Scientist: The target is bacterial dTDP-4-dehydrorhamnose 3,5-epimerase.

Target sequence: MNVHVTPLEGVVLVAPKVFGDARGFFLETFQAQRYKETGIHAPFVQDNHSRSARGVLRGLHYQIERPQGKLVMVTKGAVFDVTVDIRRNSPTFGQWFGAELNDENHHQLYVPPGFAHGFCVLSDQADFIYKCTEYYTPELERSIIWNDPDIAIVWPLKAPSLSARDAQAPRLKDVPPADLF

Starting minibinder: MTVEELLREIIEEVKDAETRGQLAYEVIKEHLPTQDERHDALNIYRDILREGGIDDFIFYQRAR

This is the structural model for those sequences.
């Protein structure tokens, strides 16, 4: 298992060991002892699965009051996955990290509490799976606009397909401080 | 040198995926003023990595 430490505190890119031959592959997608050594803290209490079409962008999302850590991965297809530091007193506040997660590299990204998360779909279809350290609480979910000019994320697509909520999300500078970390 | 030529040189010369991704970001930001141009260049970077069989696509803003 290879681990990339990112410039964002606690954000970890995991490259699991993949065992394969002509029949297919096997990998551990989570193993509590090994993952804890990388700074990925369990327990995970909820797992989610989404399927999205090419050009879909979801995010940037986070949850206030009961923030979530997320271990995210793609089991079919490819996404460009982005994490943004929204901890107000962080030396990296407003900075971002991006990586491709796909069904060939099997890479995973750990997004700690205090970070906003989003992805866009690069393949015809993507199955996005993630484990959460805290229950999804829809009234506590918040969004930041995907194309915020101050965050200046470089997405590998120009005209994403967005939900109404994601398209109407505020810029980071316009989020009330009580809704940040 | 064009942005594509610089990106190819980074991929050829820099083996560490994290350093490669940071340098690619700096080249794209420094040379391309618009987000549309940057989106296109990021896709070029991705394509070059895939041509070389490189599966570590990392791209990020350097911490201060």
């Amino acid at each position: 298992m290879n681990v990339h430490v990112t410039p964002l505190e606690g954000v970890v890119l995991v490259a699991p060991k993949v065992f394969g031959d002509a029949r297919g592959f096997f990998l551990e997608t989570f193993q509590a002892q090994r993952y804890k050594e990388t700074g990925i803290h369990a327990p995970f209490v909820q797992d989610n699965h989404s399927r999205s079409a090419r050009g879909v962008l979801r995010g940037l999302h986070y949850q206030i009051e009961r923030p979530q850590g997320k271990l995210v991965m793609v089991t079919k297809g490819a996404v460009f996955d982005v994490t943004v530091d929204i901890r107000r007193n962080s030396p990296t506040f407003g900075q971002w990290f991006g990586a491709e997660l796909n069904d060939e590299n099997h890479h995973q990204l750990y997004v700690p509490p205090g970070f906003a998360h989003g992805f866009c779909v690069l393949s015809d279809q993507a199955d996005f799976i993630y484990k959460c350290t805290e229950y999804y609480t829809p009234e506590l979910e918040r969004s930041i606009i995907w194309n915020d000019p101050d965050i200046a994320i470089v997405w590998p697509l120009k005209a994403p397909s967005l939900s109404a909520r994601d398209a109407q999300a505020p810029r980071l500078k316009d989020v009330p401080p009580a809704d940040l970390f | 040198m064009t942005v594509e030529e610089l990106l190819r040189e980074i991929i050829e010369e820099v083996k560490d995926a994290e350093t490669r991704g940071q340098l690619a970001y700096e080249v794209i930001k420094e040379h391309l003023p618009t987000q549309d141009e940057r989106h296109d260049a990021l896709n070029i970077y991705r394509d070059i990595l895939r041509e070389g069989g490189i599966d570590d696509f990392i791209f990020y803003q350097r911490a201060r």

All structures and binding effects here are predictions rather than measurements.

In the first trial, what does E18Y/F59R do to the binder?

Colleague: Computed binding goes down sharply. In the starting design, E18 in helix 2 hydrogen-bonds to the backbone of target V5. F59, on the binder's strand, pairs its backbone with target G98 and rests against target F80, W96 and V154. Arginine would put a charge into that hydrophobic patch, which is probably costly, but the variant cannot be placed reliably and either edit could be responsible. The starting design remains the template, the best design so far and the one that receives the next edit.

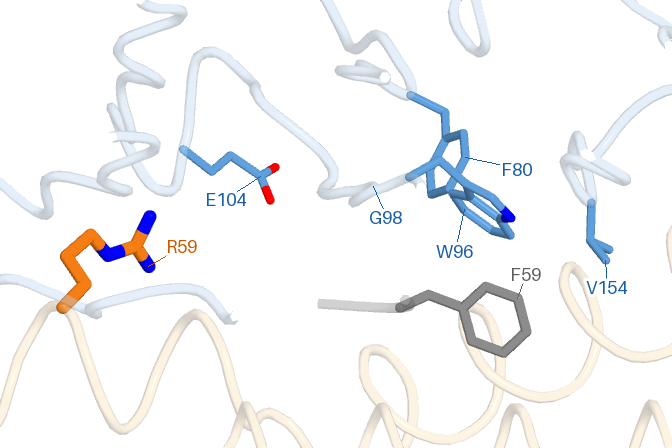
F59R, with the variant overlaid on the earlier design's pose, showing the old side chain in gray, the new one in orange, and target residues including F80, W96 and V154 in blue. Dashes in these pictures mark polar contacts in a single prediction; the text follows the consensus of the predictions, so the two can differ.

Scientist: What about R46E, in helix 3?

Colleague: It is predicted to be very harmful. Binder R46 forms a salt bridge with target E100 and lies against target L122. No dependable binding mode emerges with glutamate, likely because an attraction to E100 becomes a repulsion. R46 stays.

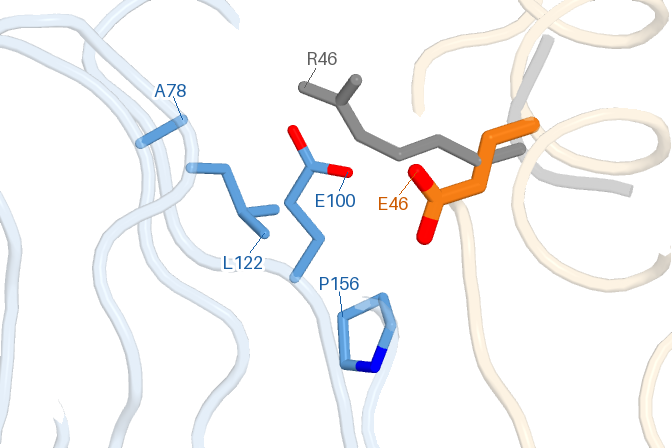
R46E beside target E100, L122 and P156.

Scientist: And H39V, in the same helix?

Colleague: Predicted affinity is higher. The histidine hydrogen-bonds to the backbone of target W155 and contacts W155, L157 and K158. Valine gives up that bond and settles against target P156, L157 and K158. A compact nonpolar side chain seems to suit this largely hydrophobic loop better. H39V enters the template.

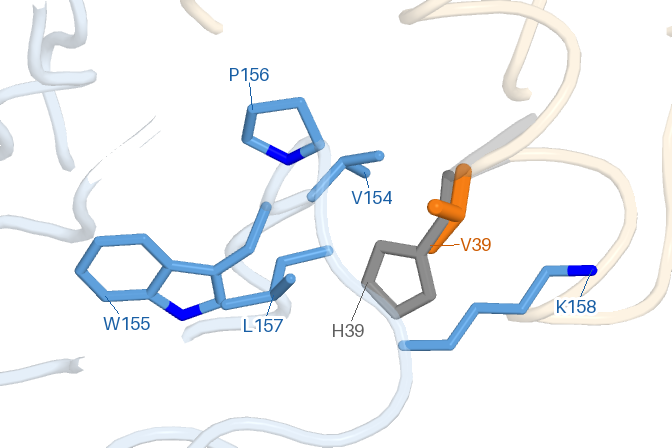
H39V along the target segment from V154 to K158.

Scientist: How does V39A/F59M compare with that?

Colleague: The pair is predicted to be harmless, with binding about unchanged. Alanine still touches target P156 and L157 but misses K158. Methionine keeps target W96 and the backbone bond to G98, while losing F80 and V154. Elsewhere, binder Q35 loses its hydrogen bond, but binder Y25 bonds to the backbone of target A152, and both Y25 and binder I28 reach target V154. These gains may offset the losses. The template keeps V39 and F59.

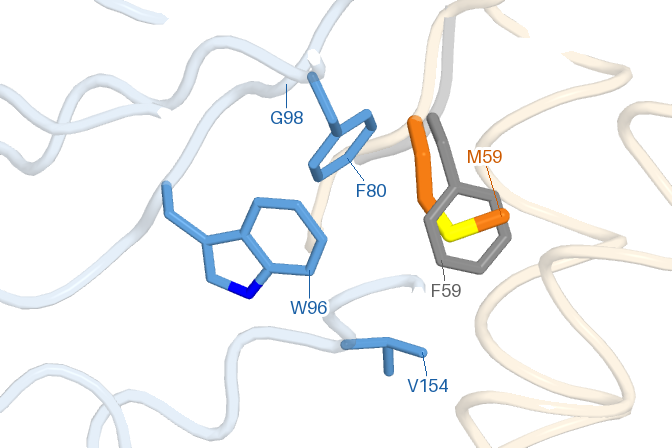
F59M with target F80, W96, G98 and V154.

Scientist: What happens with Q35F/A63N?

Colleague: The predicted effect is negative. In helix 3, binder Q35 hydrogen-bonds to the backbone of target I153, whereas phenylalanine leans on target W146 and K158. In the binder's tail, A63 only grazes target T92 and Q95, and asparagine meets Q95 more fully. The lost bond may matter, but it also disappears at no net cost in V39A/F59M, so the contacts leave the cause open. Neither edit is kept.

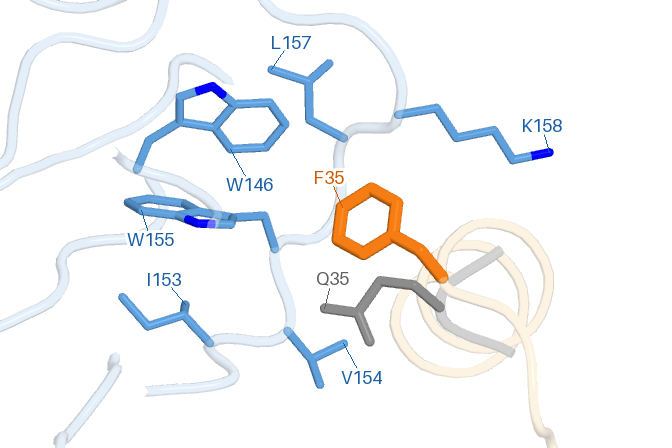
Q35F near target W146, I153 and K158.

Scientist: What does K29G/R64F give?

Colleague: Computed binding goes down. Binder K29, in helix 2, brushes target A152, and glycine makes no lasting contact. At the binder's end, R64 skims target Q95, and phenylalanine does little more with P91 and Q95. Binder N43 also loses its hydrogen bond to the backbone of target P156. Glycine may loosen the helix, though these faint contacts explain little. The template is unchanged.

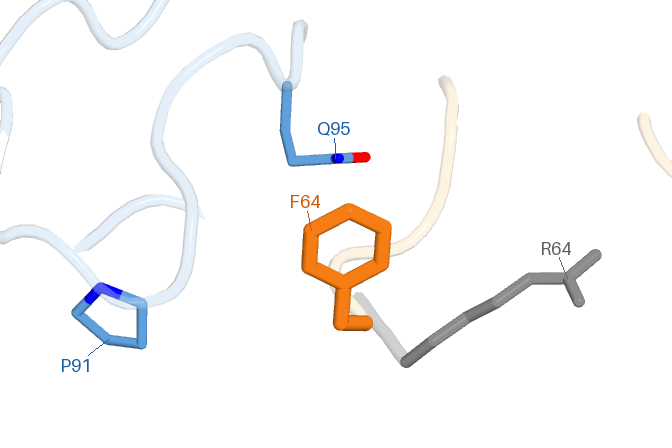
R64F next to target P91 and Q95.

Scientist: On the strand, what is the effect of F57Y?

Colleague: Predicted affinity is much lower. Binder F57 lies against target F80 and E100 and pairs its backbone with E100. Tyrosine retains both E100 interactions but loses F80. Helix 3 is affected too: binder Q35 and N43 lose their bonds to the target backbone, and binder R46 leaves target L122. The added hydroxyl may be hard to accommodate without shifting the binder, and F57 is retained.

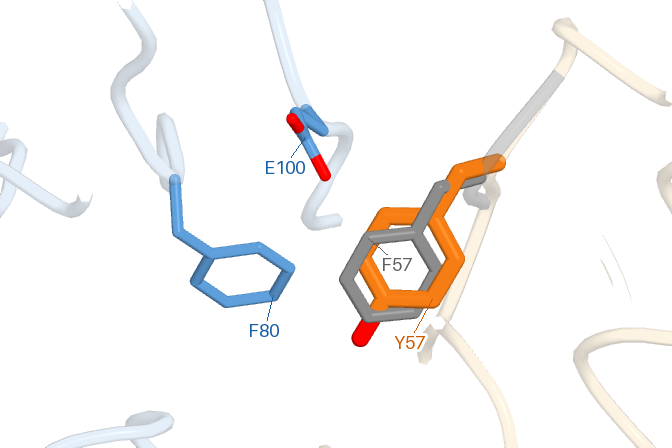
F57Y with target F80 and E100.

Scientist: And R46F/F57W?

Colleague: That variant scores far below the template in the predictions. Binder R46 and F57 both contact target E100 beforehand, and afterward there is no trustworthy arrangement to inspect. Phenylalanine cannot form the salt bridge, and tryptophan may be too bulky, but their effects cannot be separated here. Both are dropped.

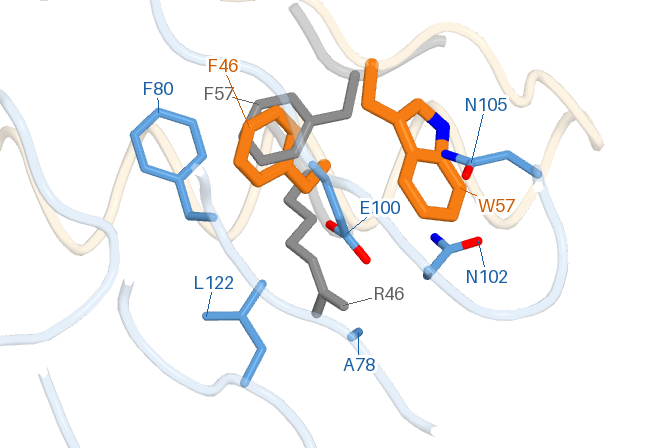
R46F/F57W among target F80, E100 and L122.

Scientist: How does D36E/F57Y fare?

Colleague: The predicted effect is strongly negative. In helix 3, binder D36 touches target K158, and the longer glutamate adds a salt bridge to it. Binder Q61 gains a hydrogen bond to target W96. This time the tyrosine keeps target F80 as well as E100, so losing F80 cannot be the general explanation for F57Y. Both tyrosine variants lose the bonds from binder Q35 and N43 to the target backbone, which suggests that helix 3 is seated less well. The template stands.

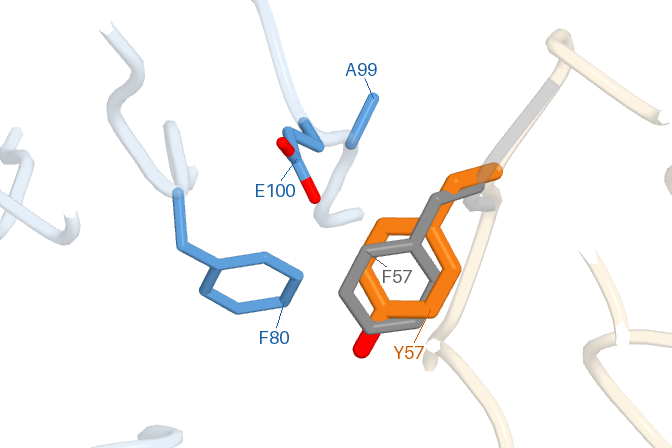
F57Y alongside target F80, A99 and E100.

Scientist: What comes of R46H/Y60H?

Colleague: It is predicted to be harmful. Binder H46 touches and hydrogen-bonds to target E100, but the salt bridge and the contact with target L122 are gone. On the strand, H60 covers target P7 and F97 as tyrosine does. Binder E18 and Q61 pick up contacts, apparently too little to compensate. The missing charge pair is the likelier cause, although it isn't isolated. Neither histidine carries forward.

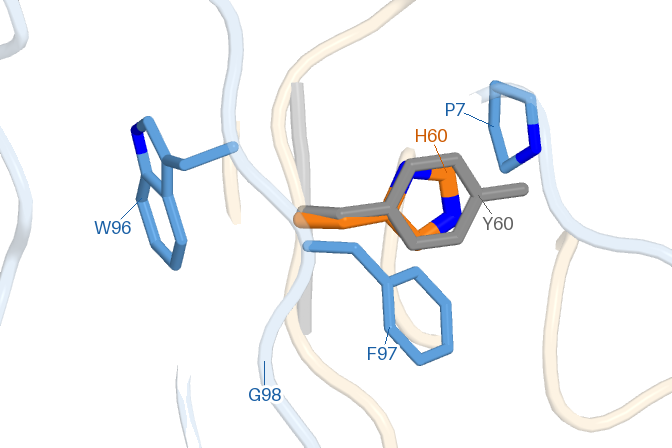
Y60H near target P7, W96 and F97.

Scientist: What about Y25T/F57H?

Colleague: Computed binding goes down steeply. In the template, Y25 in helix 2 rests on target W96, and F57 on target F80 and E100. The variant's position on the target is uncertain. Both edits replace a large aromatic side chain with a smaller polar one, so reduced hydrophobic packing is a plausible reason. The template keeps both original rings.

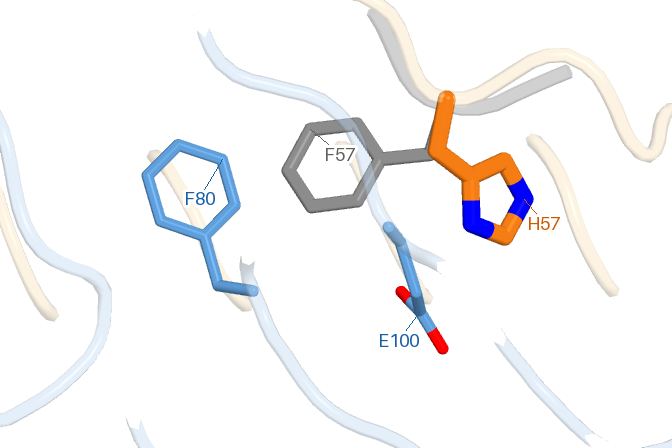
F57H beside target F80 and E100.

Scientist: Where does Q22I/D56T land?

Colleague: It scores far above the template in predicted binding. Binder D56, in the loop before the strand, only grazes target H4 and H107, while threonine sits against both. Position 22, in helix 2, has no persistent target contact as either residue. Binder K29 also gains a bond to the backbone of target A152 and contact with V154, and binder L42 reaches target F80. Neutral threonine may fit the histidines better, and isoleucine may act through the binder's fold, but neither can take sole credit. Both join the template.

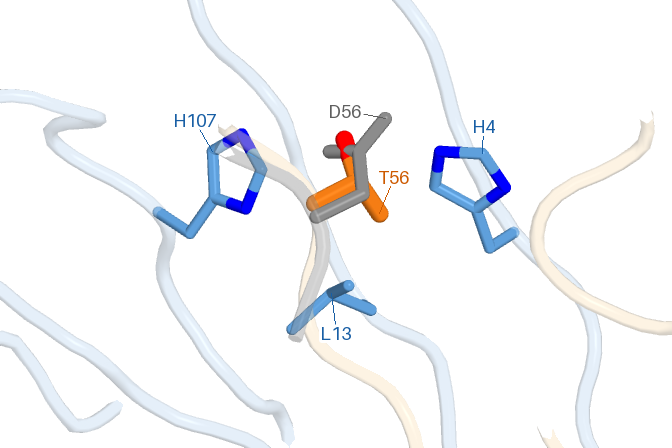
D56T with target H4, L13 and H107.

Scientist: Back in helix 3, what does V39P/N43Y do?

Colleague: Predicted affinity is far lower. Binder V39 lies along target P156, L157 and K158, while binder N43 touches P156 and hydrogen-bonds to its backbone. The variant yields no reliable complex. Proline probably distorts the helix, and tyrosine is unlikely to reproduce asparagine's short reach to the backbone. Neither is adopted.

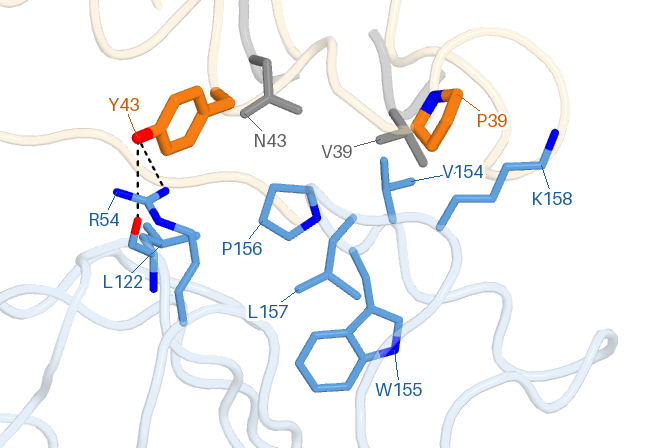
V39P/N43Y near target P156, L157 and K158.

Scientist: And L42P/D55T?

Colleague: This pair is predicted to be very harmful. Binder L42, in helix 3, nestles against target F80, V154 and P156. Binder D55, in the loop, contacts target N105 and bonds to it through its own backbone. The new contacts are unknown because the variant has no convincing placement. Proline could both disrupt the helix and remove hydrophobic packing, so this says little about D55T alone. The template stays as it is.

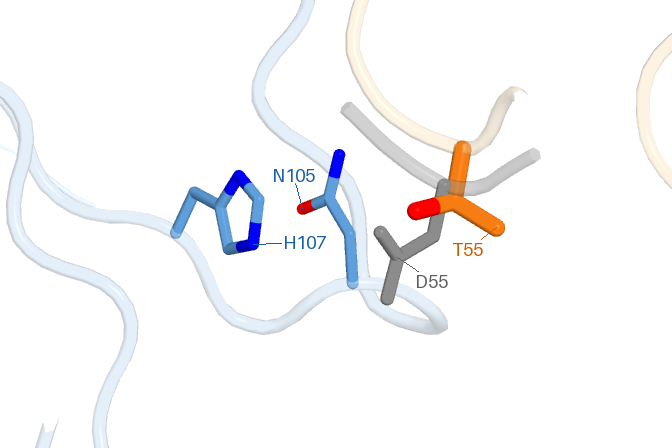
D55T next to target N105 and H107.

Scientist: What is the result of E18I/Y60G?

Colleague: Computed binding goes up. In the template, E18 hydrogen-bonds to target H4 and the backbone of V5. Isoleucine trades those bonds for packing across target H4, V5, T6, P7 and F97. Binder Y60 covers P7 and F97 beforehand, whereas glycine hardly reaches target W96 and F97, so isoleucine seems to take over the surface that tyrosine vacates. Binder Q61 now pairs its backbone with target W96, while the recent gains at binder K29 and L42 disappear. The edits may depend on each other, and both enter the template.

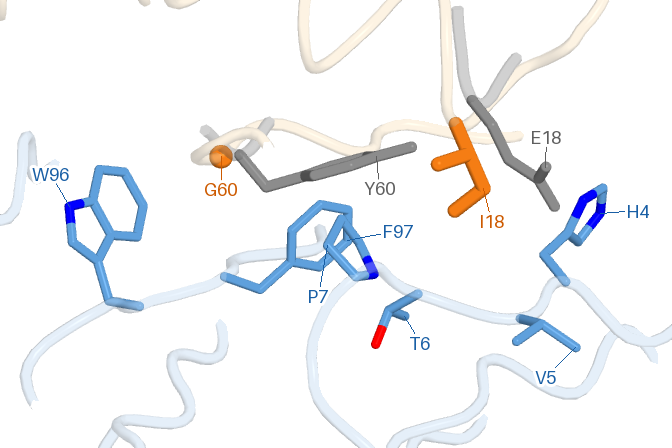
E18I/Y60G with target H4, V5, T6, P7, W96 and F97.

Scientist: How about D36A/R46N?

Colleague: The predicted effect is strongly negative. Alanine retains only a trace of binder D36's contact with target K158. Asparagine hydrogen-bonds to target E100 in place of arginine's salt bridge. D36A may contribute, but every variant lacking R46 fares worse, which suggests that its positive charge and reach matter. Neither edit is kept.

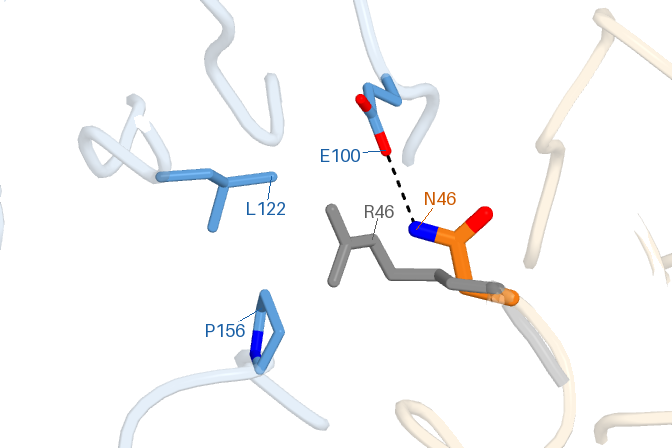
R46N near target E100, L122 and P156.

Scientist: Which design is best overall?

Colleague: The one carrying E18I/Q22I/H39V/D56T/Y60G. Its predicted affinity is much higher than the starting design's, and its interface is modelled with confidence.

Final sequence: MTVEELLREIIEEVKDAITRGILAYEVIKEHLPTQDERVDALNIYRDILREGGIDTFIFGQRAR

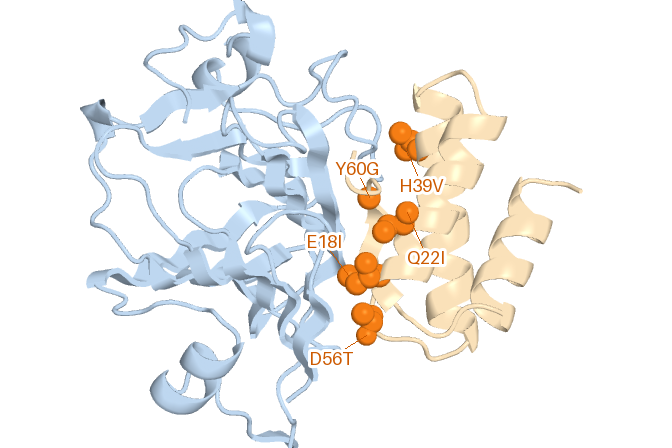
The whole final complex, with the target in pale blue, the binder in pale orange and the side chains that differ from the start as orange spheres.

Scientist: So what does this target want from a binder?

Colleague: The predictions favor an extended segment whose backbone pairs with target E100, G98 and W96, through binder F57, F59 and Q61. Phenylalanine is preferred at 57, and position 59 appears to need a hydrophobic side chain, with methionine tolerated alongside V39A. In binder helix 3, they favor arginine at 46 facing target E100, plus a small nonpolar residue at 39, leucine at 42 and asparagine at 43 along the target loop from V154 to K158. Binder T56 near target H107 is favored together with I22, and binder I18 over target P7 and F97 together with G60.

The clearest things to avoid in the binder are a negative charge at 46 and tyrosine at 57. On the less direct evidence of paired edits, the predictions also disfavor other replacements at those positions, arginine at 59 and proline in helix 3.